Engineer: The target is a DUF1819 domain-containing protein from Gammaproteobacteria: MKTEKYRMSFTAGTLLLQESVSIAEIYLETGDWDEVRDEVISRNILQARIESTAKRICLELCARLKYLHEDELELLVEGDHQEQAYLLWLAVCRCYRFIYEFSTEIIREHFLTLKYDLHHEDYDAFFNAKIEWHEELEKITDSTSYKLRQVLFKMLHEAELLNTNNSIIPAMLSSRLIDVICKHSAQDLRIYPVMDSQLQGCG

The starting minibinder is: MTEEERQKQILDTKLMLLGVMIGQKIAQQMTRAVEKSGIRSQEALEAIKEIKEELDKMEIATKEIIAELES

Modelled complex:
């Protein structure tokens, strides 16, 4: 079965929680992603030493945030740290199908079967298995593949889905977070390591 | 110990580890709440730090028990 090609360009930055919330705040005030980009660059919101780096990061964060609906963006701005981290993880998963599938096929399946340790080898096996259906992955160099894995694990730590020992930890989803995601796409809640019983009210 | 008893103890210990990790997450949220408060009580932060340290010890201990039972 031939599927849509993976976008593997997620190494521009990690989760970048504070920066993403700031950008989302600007978007909710202006309603225009071009104005957001201009304001982020002119005010040096990202505190980058080089403007081209700021533009690249800004482009990435805007691309991720465009995958959140308006009410999800509102919760991202107004929510607590954990809600913000989970919403940014959602944005990343929606933006990158490869990461969405890793979350649902590997991380959640490990959690539901009480296999809490997530090893680099789990990522490598997943990556290699996906090559059969995604020939674009064969063109990725070893150094880029290493970087992709490191950034993904760093994002998982920042999203509080792995602890410092690389154990998958349960997601503690607030009722309002579940409600806002469920309103738009209940299936997306399966990116989180949670028991099905915690999702019964959704759907 | 029978194989059934061993497998049950593995399951029970894995469920204990899940509880420990939930506790770690709760303690981290409590730290953020105190740091965000206007008071930023040093006594509260130290108490939470002690709780985190105990939870880390429990995580290590429960993982060791699981590893031994699975060996």
């Amino acid at each position: 079965m031939k599927t849509e090609k993976y976008r593997m360009s997620f190494t521009a930055g990690t989760l970048l929680l504070q920066e993403s919330v700031s950008i989302a705040e600007i978007y909710l005030e202006t309603g225009d992603w071009d104005e957001v980009r201009d304001e982020v660059i002119s005010r040096n919101i990202l505190q980058a030493r080089i403007e081209s780096t700021a533009k690249r990061i800004c482009l990435e964060l805007c691309a991720r945030l465009k995958y959140l609906h308006e009410d999800e963006l509102e919760l991202l701005v107004e929510g607590d740290h954990q809600e913000q981290a989970y919403l940014l993880w959602l944005a990343v998963c929606r933006c990158y199908r490869f990461i969405y599938e890793f979350s649902t096929e590997i991380i959640r399946e490990h959690f539901l079967t009480l296999k809490y340790d997530l090893h680099h080898e789990d990522y490598d096996a997943f990556f290699n298995a996906k090559i059969e259906w995604h020939e674009e992955l064969e063109k990725i160099t070893d150094s880029t593949s290493y970087k992709l894995r490191q950034v993904l694990f760093k994002m998982l730590h920042e999203a509080e889905l792995l602890n410092t020992n690389n154990s998958i930890i349960p997601a503690m989803l607030s009722s309002r977070l579940i409600d806002v995601i469920c309103k738009h796409s209940a299936q997306d809640l399966r990116i989180y390591p949670v028991m099905d019983s915690q999702l019964q009210g959704c759907g | 110990m029978t194989e059934e008893e061993r497998q049950k103890q593995i399951l029970d210990t894995k469920l204990m580890l899940l509880g420990v990790m939930i506790g770690q997450k709760i303690a981290q949220q409590m730290t953020r709440a105190v740091e965000k408060s206007g008071i930023r009580s040093q006594e509260a932060l130290e108490a939470i730090k002690e709780i985190k340290e105990e939870l880390d010890k429990m995580e290590i201990a429960t993982k060791e028990i699981i590893a031994e039972l699975e060996s």

Analyst: All the structures and binding effects discussed here are computed predictions, not measurements.

Engineer: What is the verdict on swapping L15N, L17I and M21Q into the binder?

Analyst: Predicted to be highly detrimental. On the binder's first helix, Leu15 rests against target Leu114, Leu17 against target Tyr116, and Met21 against target Tyr116 and Ile169. The variant has no reliable placement. Polar amides probably suit this greasy surface poorly, though no swap can be blamed individually. The start remains the baseline.

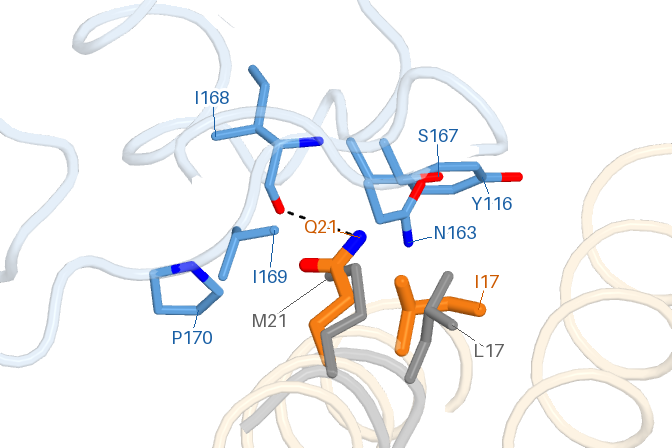
M21Q and L17I near target Tyr116 and Ile169, with old side chains gray, new ones orange and target residues blue. Throughout, dashed lines are the polar contacts of just the one model drawn; the text goes by what most predictions agree on, which may be fewer bonds.

Engineer: With K36R, is binding tightened or loosened?

Analyst: Seemingly neither, in the prediction. Both side chains are positive, and neither keeps hold of the target from this first-helix position. The baseline retains Lys36.

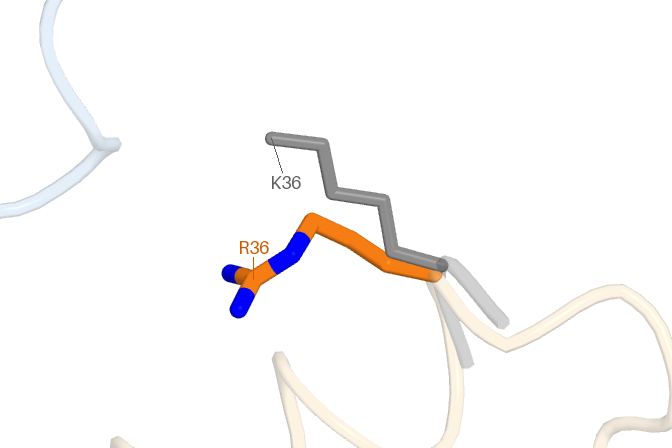
K36R, with no target residue near enough to draw.

Engineer: After L18M, K25F and K63M, does binding go down?

Analyst: Yes, predicted binding drops, so the baseline stays. Binder Leu18 nestles against target Phe111, Tyr116 and Pro170. Binder Lys25 hydrogen-bonds to the target's Tyr86 and backbone, while second-helix Lys63 forms a salt bridge with target Asp117. Neither lysine's replacement can supply those polar links, which may matter, but the new arrangement is uncertain.

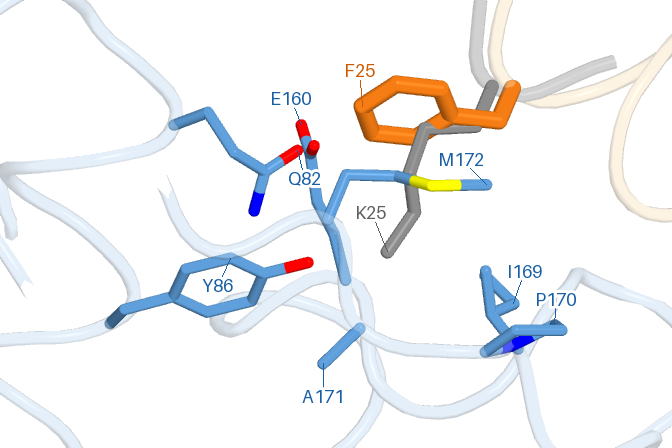
K25F among target Gln82, Tyr86, Glu160 and Met172.

Engineer: Verdict on K14R, L17A and I22L?

Analyst: Neutral, as modelled, and none is kept. These first-helix positions still meet target Leu114, Tyr116 and Pro170, respectively. Arg14 loses the lysine's hydrogen bonds, while gains elsewhere, including a salt bridge from binder Lys25 to target Glu160, may compensate. Even little Ala17 reaches the tyrosine, suggesting that bulk is optional there.

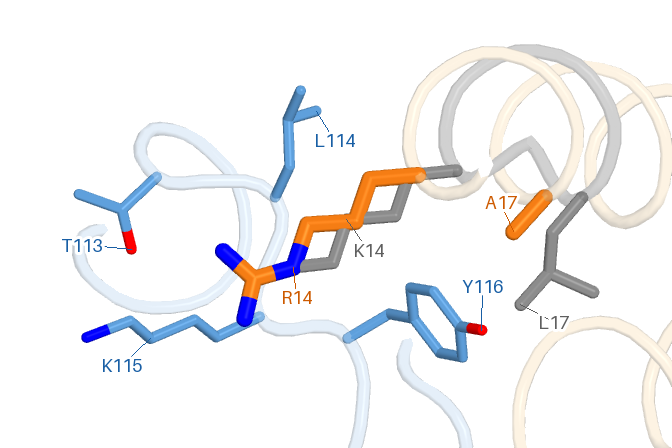
K14R and L17A beside target Leu114 and Tyr116.

Engineer: Do K14L, K25N and K63Y tighten or loosen binding?

Analyst: They loosen it greatly, by the look of the prediction. The baseline keeps its lysines: Lys14 against target Leu114, Lys25 bonded to target Tyr86, and Lys63 paired with target Asp117. Removing their charges and hydrogen-bonding tips together could be costly, although there is no dependable pose to confirm it.

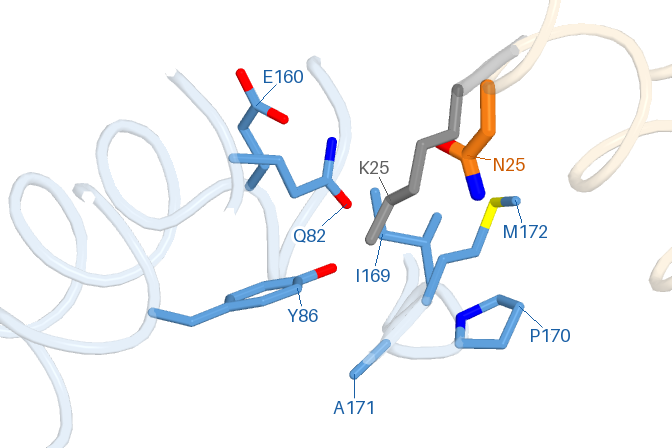
K25N laid onto the earlier design's pose, near target Gln82, Tyr86 and Glu160.

Engineer: Does binding fall after L15F, R32I and K63F?

Analyst: Yes, it is expected to fall steeply, leaving the baseline unchanged. Binder Arg32 and Lys63 form salt bridges with target Glu160 and Asp117, which hydrophobic replacements cannot do. Phe15 also adds bulk where leucine meets target Leu114. Any of these might contribute, as the variant cannot be placed with confidence.

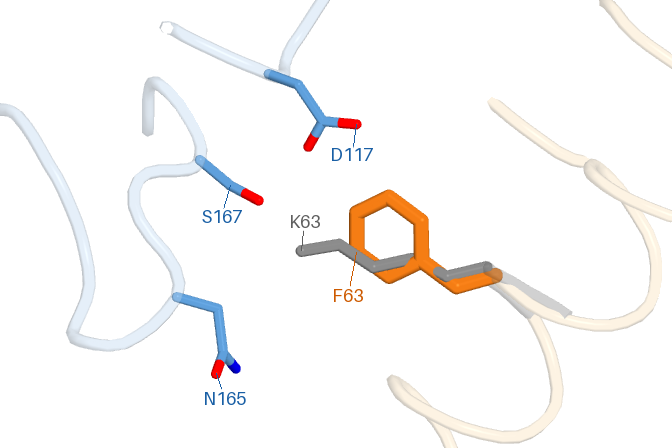
K63F laid onto the earlier design's pose, near target Asp117, Asn165 and Ser167.

Engineer: Verdict on M21L?

Analyst: Strongly beneficial in the prediction. Binder Leu21 preserves methionine's contacts with target Tyr116 and Ile169 and adds Ser167. A branched, less flexible side chain plausibly fits this patch more snugly. Elsewhere, binder Lys25 gains a salt bridge to target Glu160, and binder Asp56 a hydrogen bond to target Asn165, although Lys14 and Lys25 on the binder shed backbone-involving hydrogen bonds. This variant becomes the baseline.

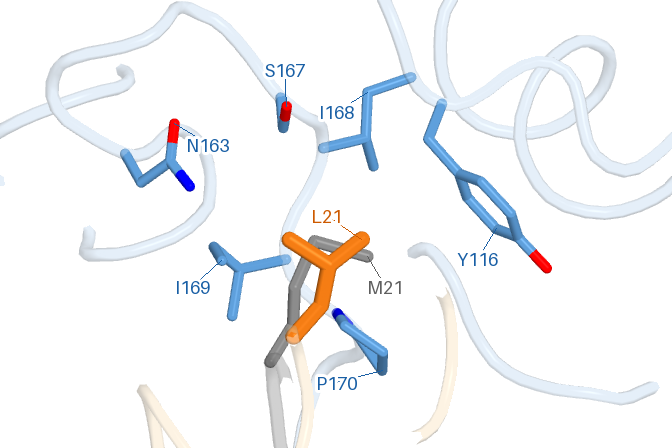
M21L against target Tyr116, Ser167 and Ile169.

Engineer: With K25Q, R32N and D56E, is binding tighter or looser?

Analyst: Tighter, as computed. Binder Gln25 gives up bonds to target Tyr86 and Glu160 but keeps Gln82, Ile169 and Met172 as partners. Binder Asn32 stays against target His81 and exchanges the Glu160 salt bridge for a hydrogen bond. Binder Glu56 still bonds to target Asn165. New packing, of binder Leu21 on target Pro170 and binder Gln29 on target Gln82, may help, but the credit cannot be divided. All three swaps enter the baseline.

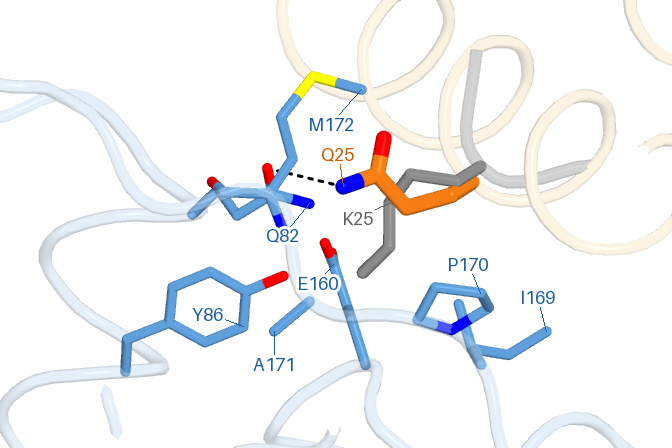
K25Q near target Gln82, Ile169 and Met172.

Engineer: After K63E, does binding go down?

Analyst: Yes, sharply in the model. Binder Lys63 pairs with target Asp117 and hydrogen-bonds to target Ser167, whereas glutamate finds no lasting partner. Hydrogen bonds to target Gln82 and Asn165 disappear too. The acidic Asp117 probably favors a positive neighbor and repels a negative one. Lys63 stays.

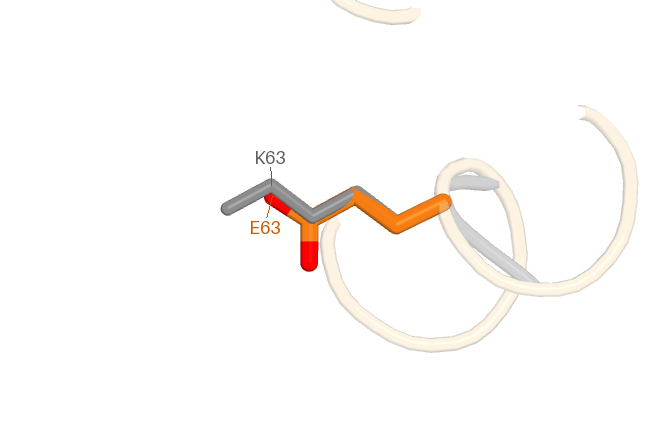
K63E with the old binder laid onto the new pose, and no target residue close enough to draw.

Engineer: Verdict on Q28I, N32H and E54R?

Analyst: Predicted to be very detrimental, so none carries forward. In the baseline, binder Gln28 leans on target Glu160, binder Asn32 hydrogen-bonds to it, and binder Glu54 has no regular target partner. Hydrophobic isoleucine may be a poor neighbor for that acid, but without a trustworthy pose the cause remains open.

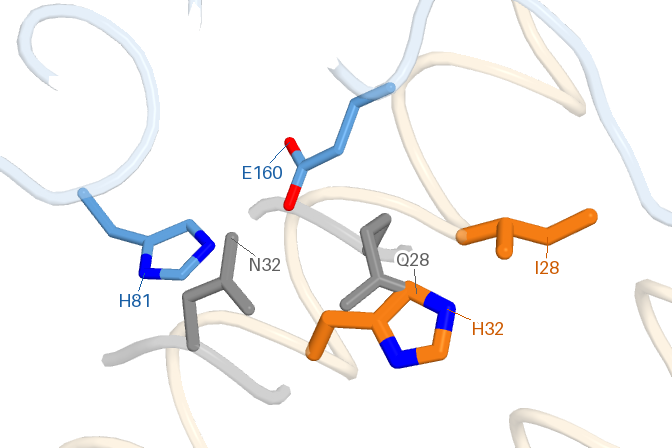
N32H and Q28I laid onto the earlier design's pose, beside target His81 and Glu160.

Engineer: With L11A, L18I and K63S, is binding tightened or loosened?

Analyst: Much loosened, the prediction suggests, and the baseline holds. Binder Ala11 loses a faint touch on target Leu114, while binder Ile18 retains leucine's partners. Binder Ser63 holds neither Asp117 nor Ser167 of the target. That loss resembles K63E and is a likely contributor, though it is not isolated here.

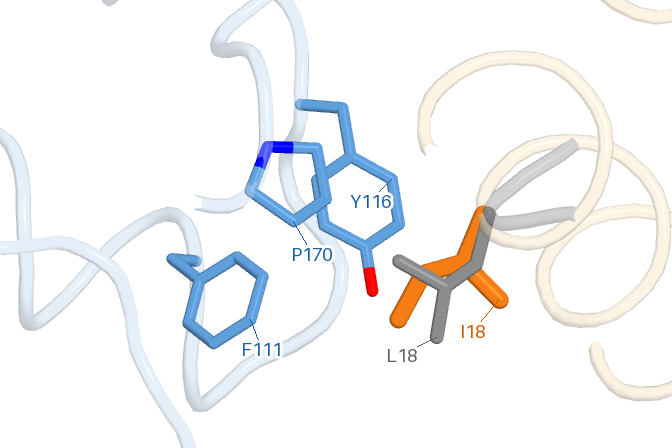
L18I against target Phe111, Tyr116 and Pro170.

Engineer: Does binding drop after E59L?

Analyst: Yes, computed binding drops a long way. From the second helix, binder Glu59 hydrogen-bonds to target Asn163, Asn165 and Ser167. Leucine still touches Asn165, but its side chain cannot accept hydrogen bonds. Binder Leu21 also slips off target Ser167 and Ile169, so the glutamate may help seat both helices. It stays.

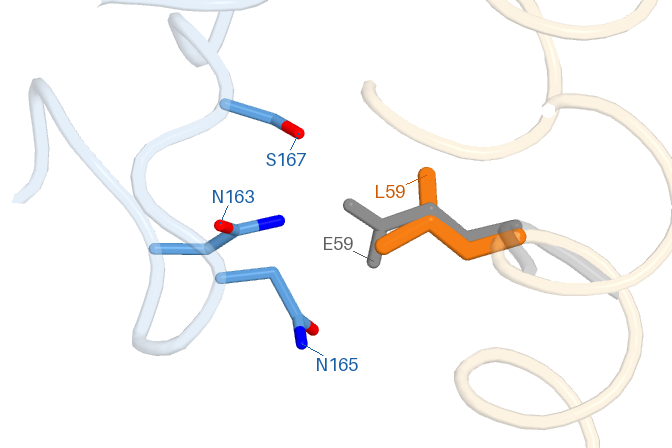
E59L facing target Asn163, Asn165 and Ser167.

Engineer: Verdict on Q24R?

Analyst: Strongly detrimental, as modelled. Binder Gln24 hydrogen-bonds to target Asn163, whereas arginine lies against that residue and bonds to target Asn165 instead. Despite some new contacts elsewhere, binder Leu21 loses target Ile169 and binder Gln28 loses target Glu160. The longer side chain may nudge the first helix out of place. The baseline keeps Gln24.

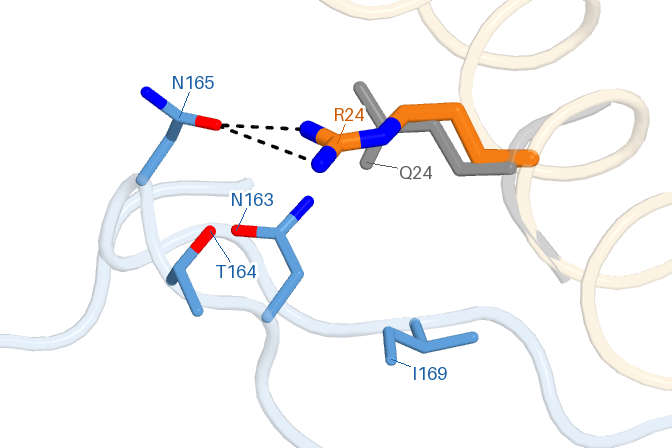
Q24R beside target Asn163 and Asn165.

Engineer: Do Q25G, K36R and E56D tighten or loosen binding?

Analyst: They tighten it, going by the prediction. Binder Lys36 only grazes target Gly79 and Asp80, but arginine hydrogen-bonds to the target's Gly79 backbone and Gln84 and lies against His81. Binder Gly25 loses the bond to target Gln82 and most of its packing, while binder Gln29 gains target Met172. Binder Asp56 keeps target Asn165. Since K36R alone is neutral in the starting design, any benefit from it probably depends on its surroundings. All three join the baseline.

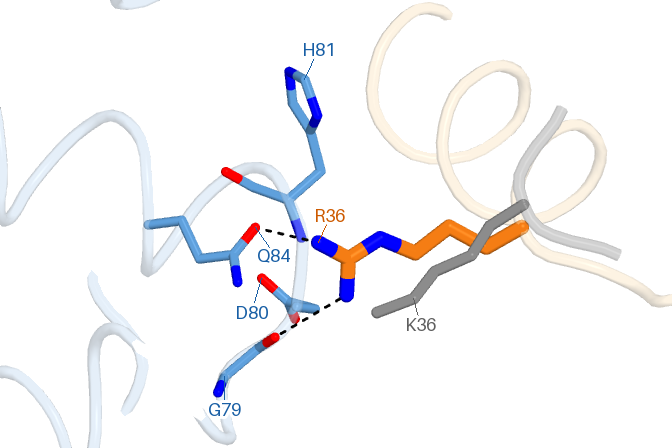
K36R near target Gly79, His81 and Gln84.

Engineer: After Q29N, N32H and D56E, does binding go down?

Analyst: No, it is predicted to stay level. Shorter Asn29 on the binder loses target Met172 and the hydrogen bond to target Gln82. Binder His32 both touches and hydrogen-bonds to target His81 and Glu160, perhaps offsetting that. Either acid at binder position 56 reaches target Asn165. The baseline is unchanged.

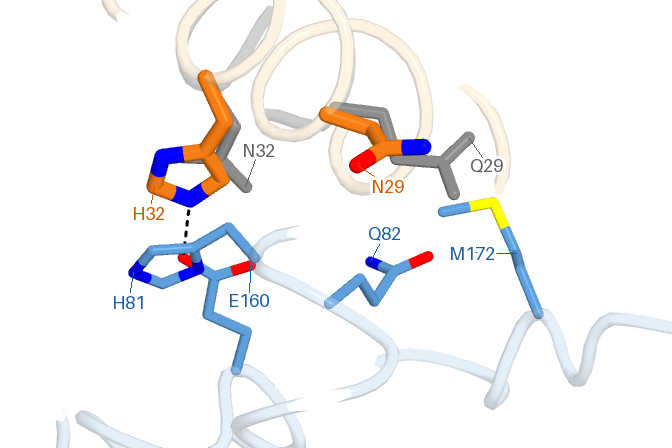
N32H and Q29N near target His81, Gln82, Glu160 and Met172.

Engineer: Verdict on L11Q, G25V and E59S?

Analyst: Very detrimental in the model, and none is adopted. Binder position 11 still just brushes target Leu114. Binder Val25 adds packing against target Ile169, Pro170 and Met172, but binder Leu21 and Gln29 lose contacts there. Binder Ser59 makes none of glutamate's hydrogen bonds, probably for lack of reach. That echoes E59L, though valine may share the blame.

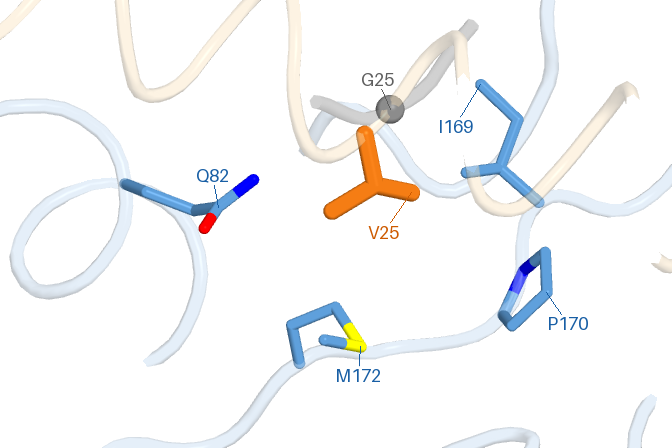
G25V against target Ile169, Pro170 and Met172.

Engineer: With Q9A, Q29N and I60F, is binding tighter or looser?

Analyst: Apparently neither, as computed, so the baseline stands. Binder positions 9 and 60 have no persistent target contact before or after. Binder Asn29 merely skims target Gln82 and Met172, which suggests that glutamine's closer hold is dispensable.

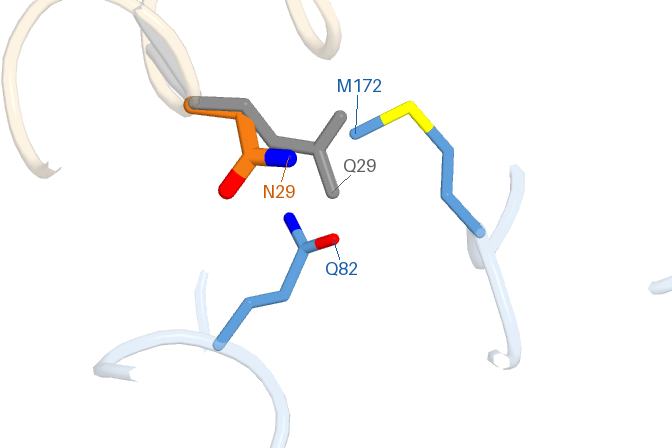
Q29N beside target Gln82 and Met172.

Engineer: Does binding fall after L21M, G25V and R36H?

Analyst: Yes, a large fall is predicted. Binder Met21 loses target Ser167, reversing the favorable leucine swap. Binder His36 lacks arginine's hydrogen bonds and hardly reaches target His81. Binder Val25 meets target Ile169 and Met172 while binder Gln29 again loses Met172, so valine may compete with its neighbors for space. These effects cannot be separated, and the baseline stays.

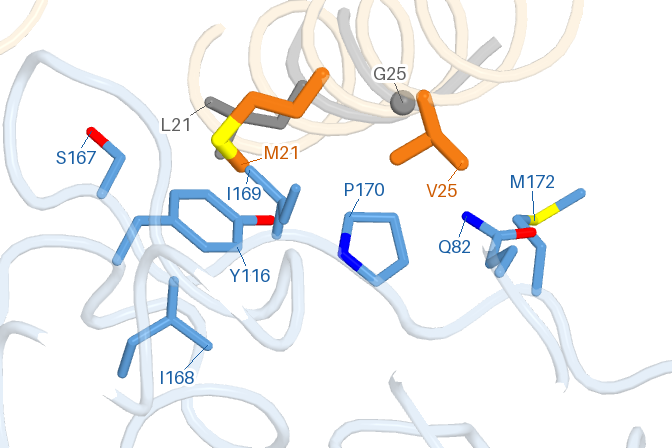
L21M and G25V near target Tyr116, Ser167, Ile169 and Met172.

Engineer: Which design ranks highest overall?

Analyst: The one carrying M21L, K25G, R32N and K36R relative to the start, with position 56 back at aspartate. It is predicted to bind far better than the start, with a confidently modelled interface: MTEEERQKQILDTKLMLLGVLIGQGIAQQMTNAVERSGIRSQEALEAIKEIKEELDKMEIATKEIIAELES

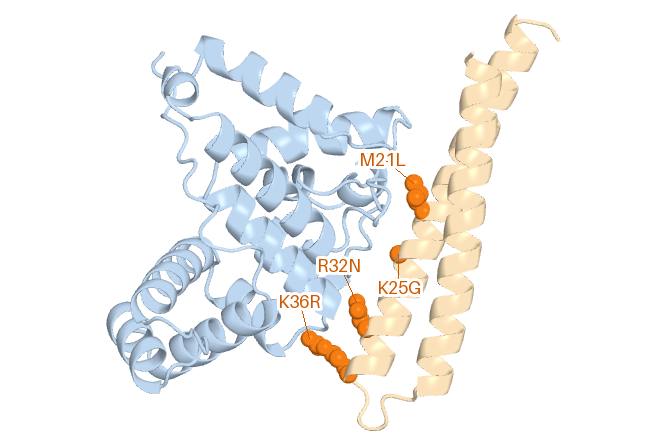
The whole final complex, with the target pale blue, the binder pale orange and side chains that differ from the start as orange spheres.

Engineer: What does this target want from a binder?

Analyst: The predictions favor a hydrophobic stripe on the first helix, with binder positions 17, 18, 21 and 22 covering target Phe111, Tyr116, Ile169 and Pro170. Leucine over methionine at 21 is the clearest gain.

Beside that stripe, they favor specific polar partners, each supported by a single swap: binder Gln24 for target Asn163, binder Glu59 for target Asn163, Asn165 and Ser167, and positive binder Lys63 for target Asp117.

Grouped swaps give weaker support to glycine at binder position 25, asparagine or histidine at 32, arginine at 36 and either acid at 56. The predictions disfavor reversing the charge at 63, stripping the hydrogen bonds from 59 and putting arginine at 24. Less certainly, they also disfavor valine at 25 and polar replacements along the hydrophobic face.